Editing a nanobody against the endonuclease RelE

The target was RelE, the mRNA-degrading endonuclease of the RelBE toxin-antitoxin system from Actinomycetes.

Target sequence: MSTPEHGHDEEQRQPYTLTLRRPARRALAEELPLEAAIAVGELLSGDLLTSPRRVGKRLYPPLDHLYSARRGEYRILYEINDHTRTVTVASIRHRRDAYHT

Starting nanobody, numbered sequentially along the chain: QLQLVESGGGLVQPGGSLRLSCEASGFSYTIFFAGWYRQAPGKQRELVAFIFSGGRTTYADSVKGRFTISRDNAKNTVYLQMNSLRPEDTAIYYCATMLEDVDDPGVFGRYWGKGTPVTVSS

The predicted pose of the binder on its target:
């Protein structure tokens, strides 16, 4: 199925392409509790790709190339590349464990 | 061109069974995770069952013990076995998948099937 690529006041520009770095892929496939993995997977394949700047917050320098979104108890760290129209998810981790694991 | 092909719906009596299939054909993709959703007229679409690449599954409370989701990795196909069907299971059933590109691992897309109607009625 193709997406629309033209419009005047289009809110539906081309969705971004999703890329998962290995830690994020592993988290979804193996590590997250099932309910969390479903909820995160729905975010990653939905609103994150249509409105990546709306669904998360930009981090402060020196990490301001990253965005953080939350789904339940999990924090999703990602980058946005508008040139390639790609959202790259670097990690999905429990909020309490972001620095300790 | 990627296509999700749903099949197996139809008319069935209460207490009966149906097996839905959802095949991801076309490009070189693998199913990373997949789910079945359903939508009855005038109602919101709801998750019915979900399966992850590692084989973990989950079900809506309303179908636990009656429905079983499974997959055949060799065929890139996801199944929903629906037993002990009830009139309230009447809906259009949609397959939704996250597919990983075999030629570019780590790149994913989400796809929905067109839906397959299921009617449970005397």
């Amino acid at each position: 199925m193709s997406t629309p690529e033209h419009g005047h006041d289009e809110e539906q520009r081309q969705p971004y392409t999703l890329t998962l770095r290995r830690p994020a892929r592993r988290a979804l496939a193996e590590e997250l509790p099932l309910e969390a993995a479903i909820a995160v997977g729905e975010l990653l394949s939905g609103d994150l790709l249509t409105s990546p700047r709306r669904v998360g917050k930009r981090l402060y320098p020196p990490l301001d190339h990253l965005y953080s979104a939350r789904r339940g108890e999990y924090r999703i760290l990602y980058e946005i590349n508008d040139h390639t129209r790609t959202v790259t998810v670097a990690s999905i981790r429990h909020r309490r464990d972001a620095y300790h694991t | 061109q990627l296509q999700l092909v749903e099949s197996g719906g139809g008319l069935v009596q209460p207490g009966g069974s149906l097996r839905l299939s959802c095949e991801a054909s076309g490009f070189s993709y693998t199913i990373f995770f997949a789910g079945w959703y359903r939508q009855a007229p005038g109602k919101q679409r709801e998750l019915v069952a979900f399966i992850f690449s590692g084989g973990r599954t989950t079900y809506a409370d309303s179908v636990k013990g009656r429905f079983t989701i499974s997959r055949d990795n060799a065929k890139n196909t996801v199944y929903l076995q629906m037993n002990s069907l009830r009139p309230e299971d009447t809906a259009i059933y949609y397959c939704a998948t996250m597919l990983e590109d075999v030629d570019d691992p780590g790149v994913f897309g989400r796809y929905w099937g067109k839906g397959t109607p299921v009617t449970v009625s005397s």

Every structure and effect on binding described here was predicted by computation, and none was measured.

1. With Phe32→Leu/Thr58→Trp, predicted binding held steady. In the binder's CDR1, Phe32 had rested against target Arg25, Leu28 and Ala29, whereas the smaller leucine reached only Leu28. In CDR2, Trp58 met target Leu34 and Ile38 just as threonine had, so its extra bulk found no new partner. The starting design remained the parent sequence, the best so far and the basis for further edits.

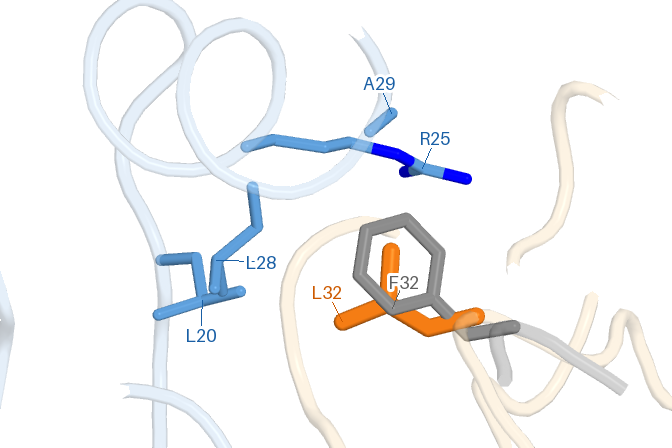
Binder Phe32→Leu beside target Leu20, Arg25, Leu28 and Ala29, with the old side chain gray, the new one orange and the target's residues blue. In every panel, a dashed line is a polar contact in that particular model; the discussion ignores those that don't recur across predictions.

2. After Ser28→Thr/Phe52→Leu, the binder was predicted to bind as before. Binder position 28 had no stable contact either way. In CDR2, Phe52 had covered a hydrophobic patch formed by target helix residues Leu34, Ala37 and Ile38, and leucine retained only Leu34. The contacts did not explain why that loss was tolerated. Neither edit was kept.

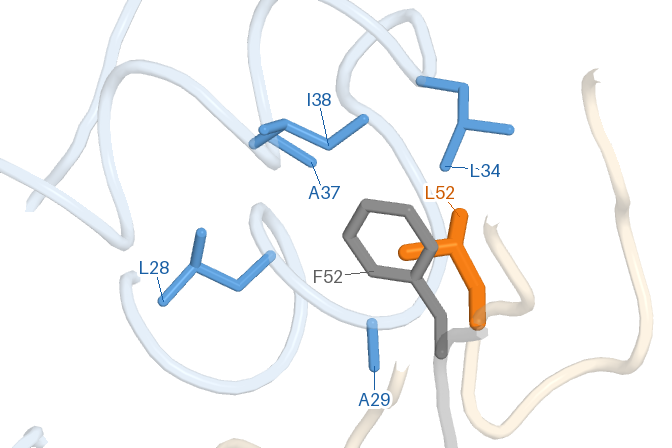
Binder Phe52→Leu near target Leu34, Ala37 and Ile38.

3. Computationally, the binder carrying Phe50→Thr/Phe108→Asn/Arg110→Gly bound less favorably than the parent sequence. Binder Phe50 had touched target Ile38, binder Phe108 had lain against target Leu18, Leu20 and Arg25, and binder Arg110 had hydrogen-bonded to target Ser45. The variant could not be placed reliably, perhaps because so much contacting surface went at once, and it was dropped.

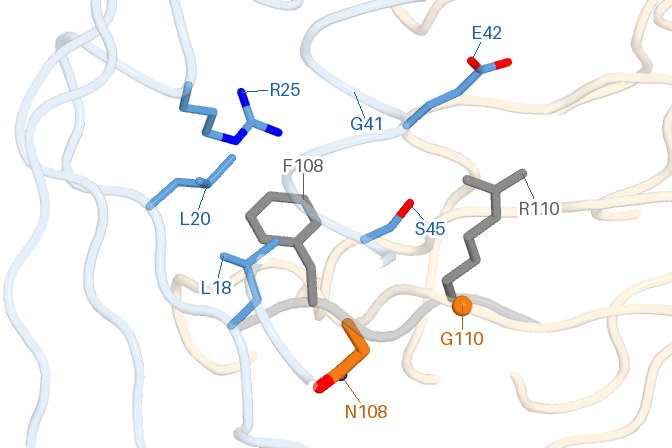
Binder Phe108→Asn/Arg110→Gly, laid onto the earlier pose, with target Leu18, Leu20, Arg25 and Ser45.

4. The predicted outcome for Phe33→Asn, relative to the parent sequence, was a large gain. This CDR1 phenylalanine had leaned on target Gly41, while asparagine hydrogen-bonded to the backbone of target Leu28. A compact amide probably suited that backbone better than a ring lacking polar groups. Binder Arg56 also reached target Glu30, although binder Thr58 lost target Ile38 and binder Met98 lost target Leu18 and Ser45. This variant became the parent sequence.

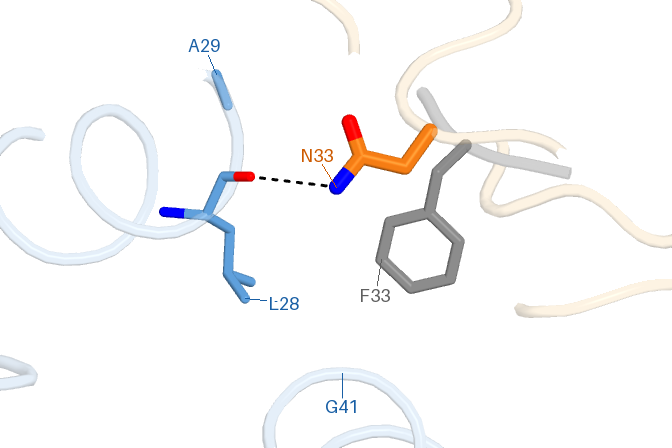
Binder Phe33→Asn with target Leu28, Ala29 and Gly41.

5. The Asn33→Phe/Gly54→Arg/Phe108→Ile change hurt predicted binding. The pose shifted, and binder Phe33 settled on target Leu34, Ala37 and Ile38. Binder Arg54 formed a salt bridge with target Glu30. However, the hydrogen bonds from binder positions 33, 54 and 108 to the backbones of target Leu28, Ala29 and Leu18, respectively, all disappeared, which may have outweighed the new contacts. The parent sequence stood.

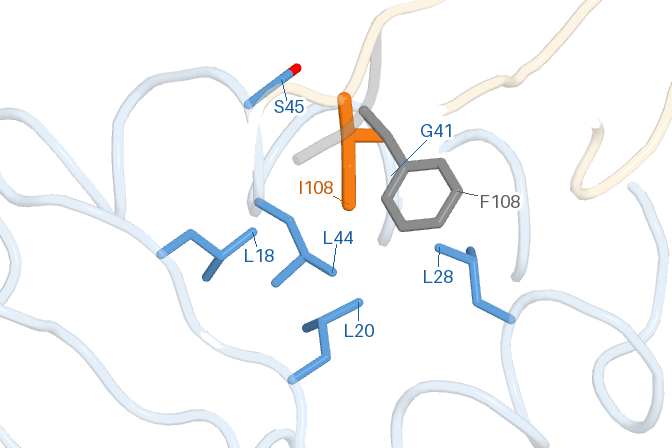
Binder Phe108→Ile, with the old binder laid onto the new pose, near target Leu18, Leu20 and Leu28.

6. With Phe32→Gly/Ser53→Lys/Gly106→Leu, modelled binding weakened sharply, and no dependable complex emerged. Glycine removed the binder's ring from target Arg25, Leu28 and Ala29. In CDR3, Gly106 had bonded backbone to backbone with target Leu20, a close approach that a side chain might disturb. Neither effect could be separated from that of placing lysine near target Ala29, and all three edits were discarded.

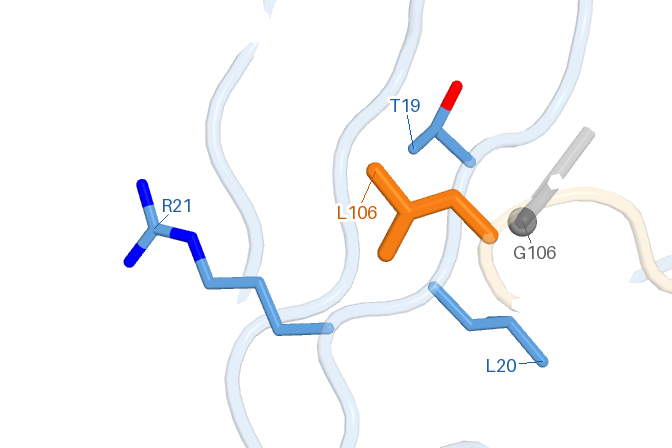
Binder Gly106→Leu beside target Thr19, Leu20 and Arg21.

7. After Phe52→Tyr/Ser53→Tyr/Phe108→Tyr, the binder was expected to bind far more loosely. Its Tyr52 hydrogen-bonded to the backbones of target Leu32 and Leu34 but left Ile38, and its Tyr53 lay on target Ala29. Binder Tyr108 lost the backbone bond to target Leu18 and the contact with Arg25, while binder Arg56 no longer rested on target Glu30 or Leu34. The new hydrogen bonds apparently did not compensate, and the parent sequence stayed.

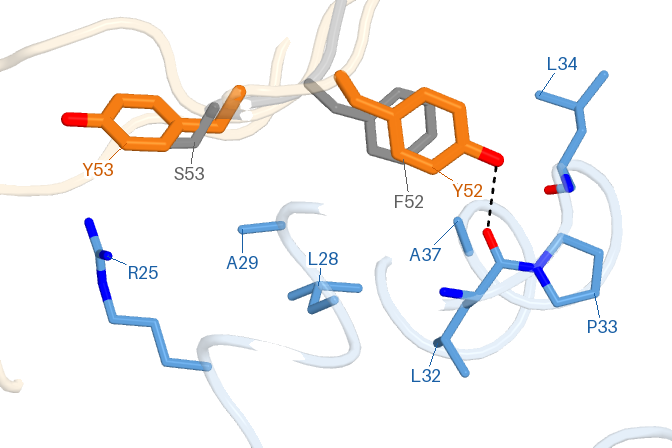
Binder Phe52→Tyr/Ser53→Tyr with target Ala29, Leu32, Leu34 and Ala37.

8. Computationally, the binder carrying Phe32→Gln/Gly54→His/Gly106→Val bound much less favorably than the parent sequence. The edits replaced an aromatic contact with a polar side chain and enlarged the glycines that bonded to the backbones of target Ala29 and Leu20. Crowding was plausible, but the resulting structure was too uncertain to show it. Nothing was carried forward.

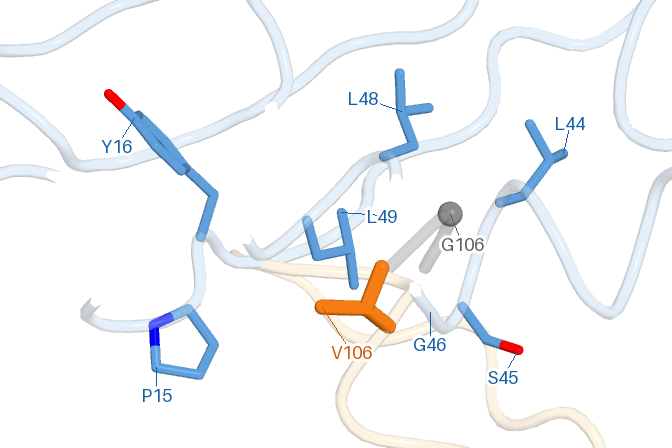
Binder Gly106→Val, laid onto the earlier pose, with target residues including Pro15, Tyr16, Leu44 and Ser45.

9. For Phe52→Leu/Val107→Thr/Phe108→Leu, the predicted outcome against the parent sequence was a large gain. Binder Leu52 kept target Leu34 and Ala37 and exchanged Ile38 for Ala29. Binder Val107 had only grazed the target strand, whereas the similarly shaped threonine, which carries a hydroxyl, hydrogen-bonded to target Thr19. Binder Leu108 preserved the backbone bond to target Leu18 and the contact with Leu20, and binder Arg56 now bonded to the backbone of target Glu30. This round did not isolate any one edit, and all three entered the parent sequence.

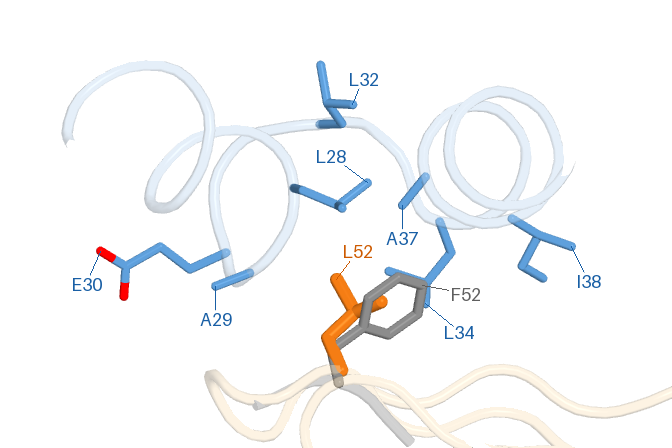
Binder Phe52→Leu among target Ala29, Leu34, Ala37 and Ile38.

10. The Phe32→Tyr/Asn33→Val/Gly54→Lys change badly hurt predicted binding and left the binder's placement uncertain. Valine had no amide with which to bond to target Leu28, tyrosine added a hydroxyl to a ring lying on the target helix, and lysine enlarged the glycine beside target Ala29. Any of these could have contributed, and none was kept.

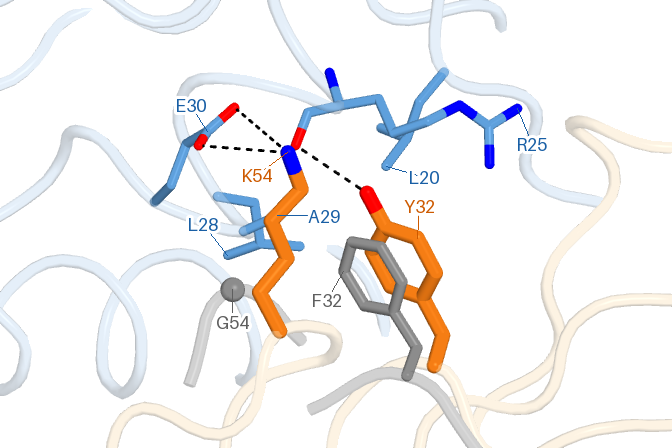
Binder Phe32→Tyr/Gly54→Lys with target Arg25, Leu28, Ala29 and Glu30.

11. With Gly106→Leu/Leu108→Asp/Arg110→Leu, computed binding weakened greatly. These CDR3 positions had met target Leu18, Leu20 and Ser45. Burying an aspartate's charge among leucines is generally costly, although without a trustworthy pose this remained only one possible cause. The parent sequence was unchanged.

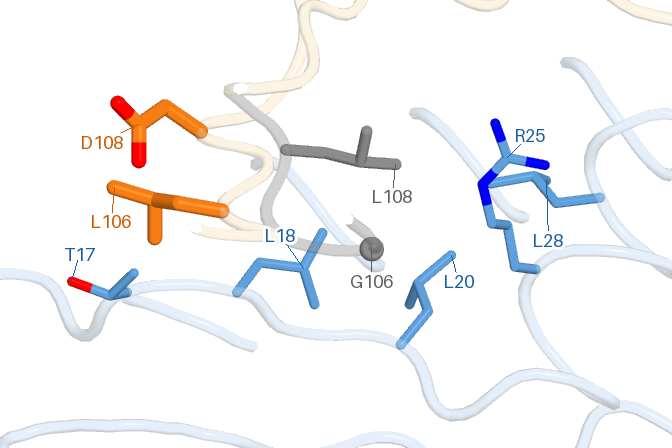
Binder Gly106→Leu/Leu108→Asp, laid onto the earlier pose, near target Leu18, Leu20 and Arg25.

12. After Ser53→Leu/Thr57→Ser, the binder was predicted to bind tighter. Both edits lay in CDR2, where position 53 still rested on target Ala29 and position 57 still only brushed target Leu34. Leucine may have offered the alanine's methyl group a better nonpolar partner, though the unchanged contacts could not establish that. Both edits joined the parent sequence.

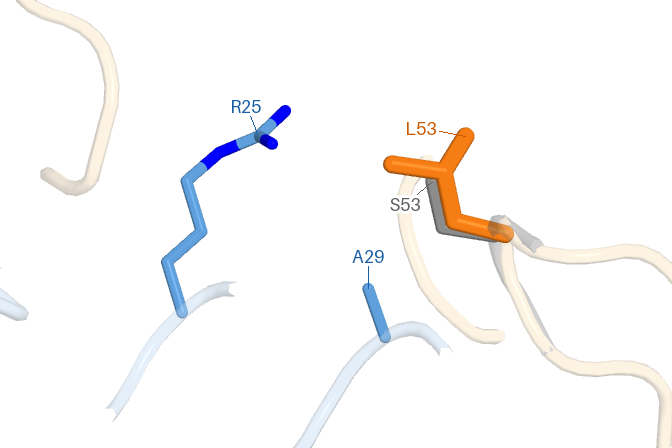
Binder Ser53→Leu beside target Arg25 and Ala29.

13. Computationally, the binder carrying Gly54→Asn bound comparably to the parent sequence. The backbone hydrogen bond to target Ala29 gave way to contact with target Glu30, apparently an even exchange. Glycine was therefore not indispensable at this CDR2 position, although it stayed in the parent sequence.

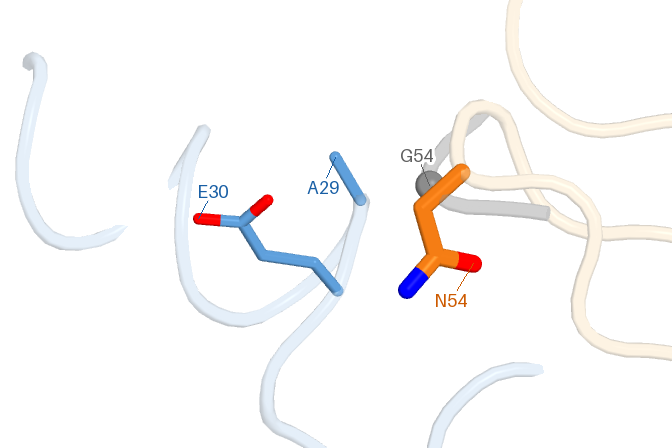
Binder Gly54→Asn with target Ala29 and Glu30.

14. The modelled outcome for Gly54→Ile/Ser57→Trp/Thr107→Leu, set against the parent sequence, was a loss. Binder Ile54 made the same exchange as asparagine had, and Trp57 still scarcely reached target Leu34. Binder Leu107 could not reproduce the hydrogen bond to target Thr19, and binder Leu52 lost target Ala29. These latter losses may explain the decline, and the variant was set aside.

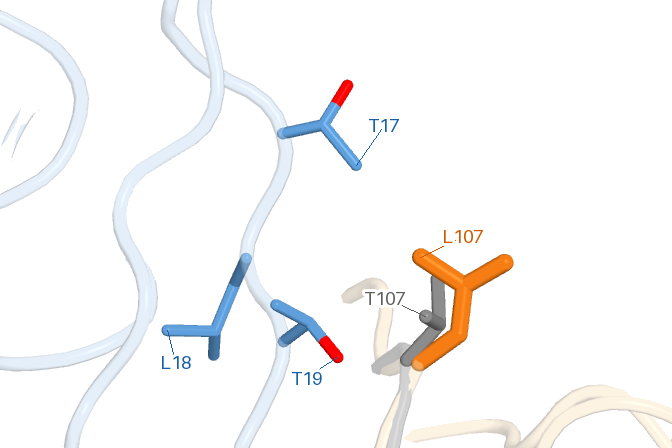
Binder Thr107→Leu beside target Thr17, Leu18 and Thr19.

15. The Ser57→Thr change was neutral for predicted binding. Either residue made only glancing contact with target Leu34. Because this reversal left Leu53 in place at no evident cost, it pointed to Ser53→Leu as the source of the gain in round 12. The parent sequence kept Ser57.

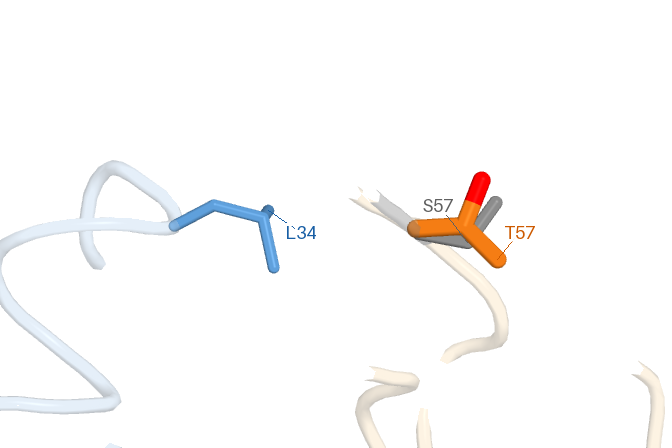
Binder Ser57→Thr near target Leu34.

16. With Leu52→Val/Gly106→Trp/Leu108→His, predicted binding weakened. The binder's shorter Val52 no longer reached target Ala37. Its Trp106 and His108 kept their backbone bonds to the target strand, and the tryptophan spread over target Leu20, Arg21 and Arg22, so a large residue could fit at 106. However, binder Thr107 lost its bond to target Thr19 and binder Met98 lost target Leu28, possibly outweighing the added surface. The edits were dropped.

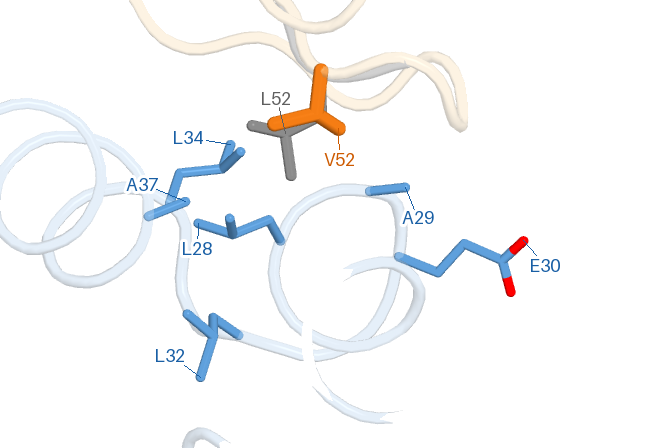
Binder Leu52→Val with target Ala29, Leu34 and Ala37.

17. After Leu52→Phe/Ser57→Thr, the binder was expected to bind more loosely. Since Ser57→Thr alone had been neutral, phenylalanine was the likely cause. Yet it kept leucine's partners and added target Ile38, while binder Arg56 gained packing against target Glu30, so the contacts did not explain the result. Leucine perhaps fitted better in this setting, although it had shown no advantage in round 2, before Asn33 and the other edits arrived. The parent sequence was retained.

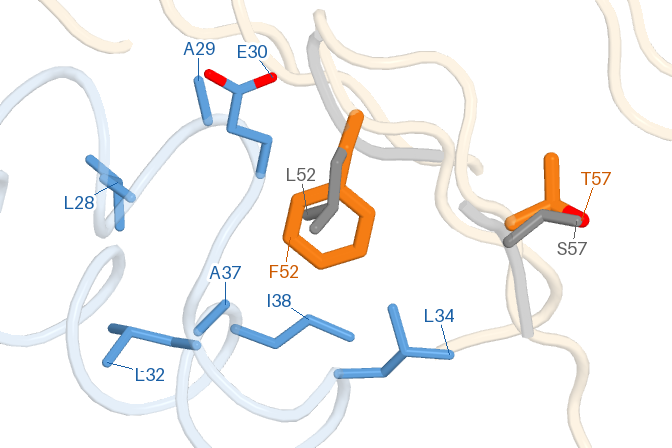
Binder Leu52→Phe/Ser57→Thr with target Ala29, Glu30, Leu34, Ala37 and Ile38.

18. Computationally, the binder carrying Asn33→Pro bound far less favorably than the parent sequence, and no reliable arrangement was found. Proline lacked asparagine's side-chain amide for bonding to the backbone of target Leu28, and its ring may also have distorted CDR1. Asn33 was kept.

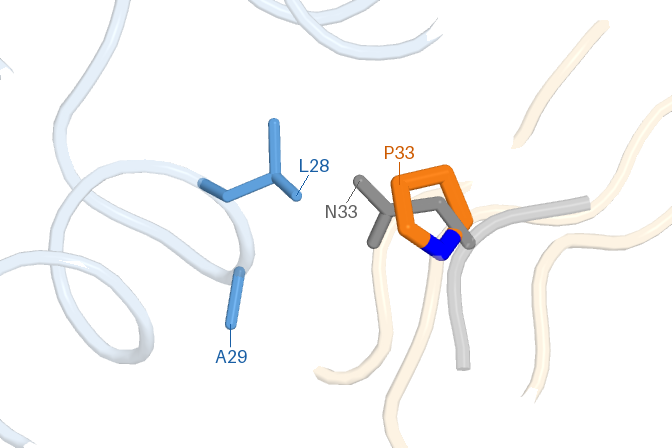
Binder Asn33→Pro, laid onto the earlier pose, beside target Leu28 and Ala29.

The best design overall came from round 12. It carried Phe33→Asn/Phe52→Leu/Ser53→Leu/Thr57→Ser/Val107→Thr/Phe108→Leu and was predicted to bind far better than the starting nanobody, with a confidently modelled interface.

Final sequence: QLQLVESGGGLVQPGGSLRLSCEASGFSYTIFNAGWYRQAPGKQRELVAFILLGGRSTYADSVKGRFTISRDNAKNTVYLQMNSLRPEDTAIYYCATMLEDVDDPGTLGRYWGKGTPVTVSS

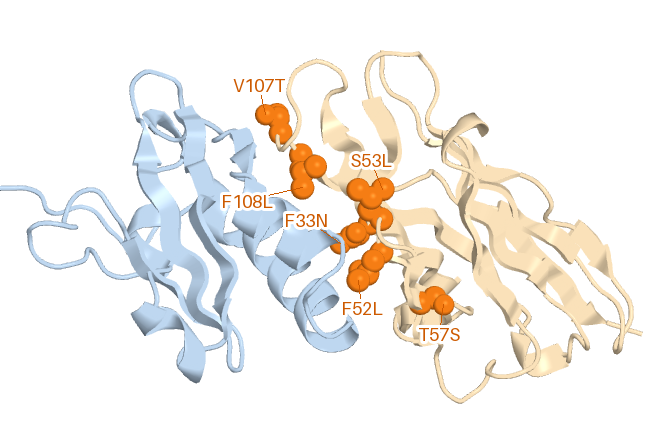
The whole final complex, with the target pale blue, the binder pale orange and the side chains that differ from the start as orange spheres.

Along the target's helices, the predictions favored hydrogen bonds to the backbone, surrounded by nonpolar contacts. The clearest preference was for asparagine at binder position 33, bonded to target Leu28. Leucine was favored at binder position 52, against target Ala29, Leu34 and Ala37, and at binder position 53, against Ala29. The binder's Phe32 and Phe50 supplied aromatic surface, its Gly54 and Arg56 bonded to the target backbone, and its Glu100, never edited, formed a salt bridge with target Arg25.

Along the target strand, the predictions favored a CDR3 that paired with the backbones of Leu18 and Leu20 and offered Thr19 a polar partner. Binder Gly106, Thr107 and Leu108 did this together, though their individual contributions were not isolated.

Serine or threonine served at binder position 57, and glycine or asparagine at 54. The predictions disfavored replacing Asn33, restoring phenylalanine at 52 in the best design, and combinations that put glycine or a polar residue at 32, enlarged Gly106 or broke the hydrogen bonds to the strand. Larger side chains sometimes touched more of the target, but that alone did not bring better predicted binding.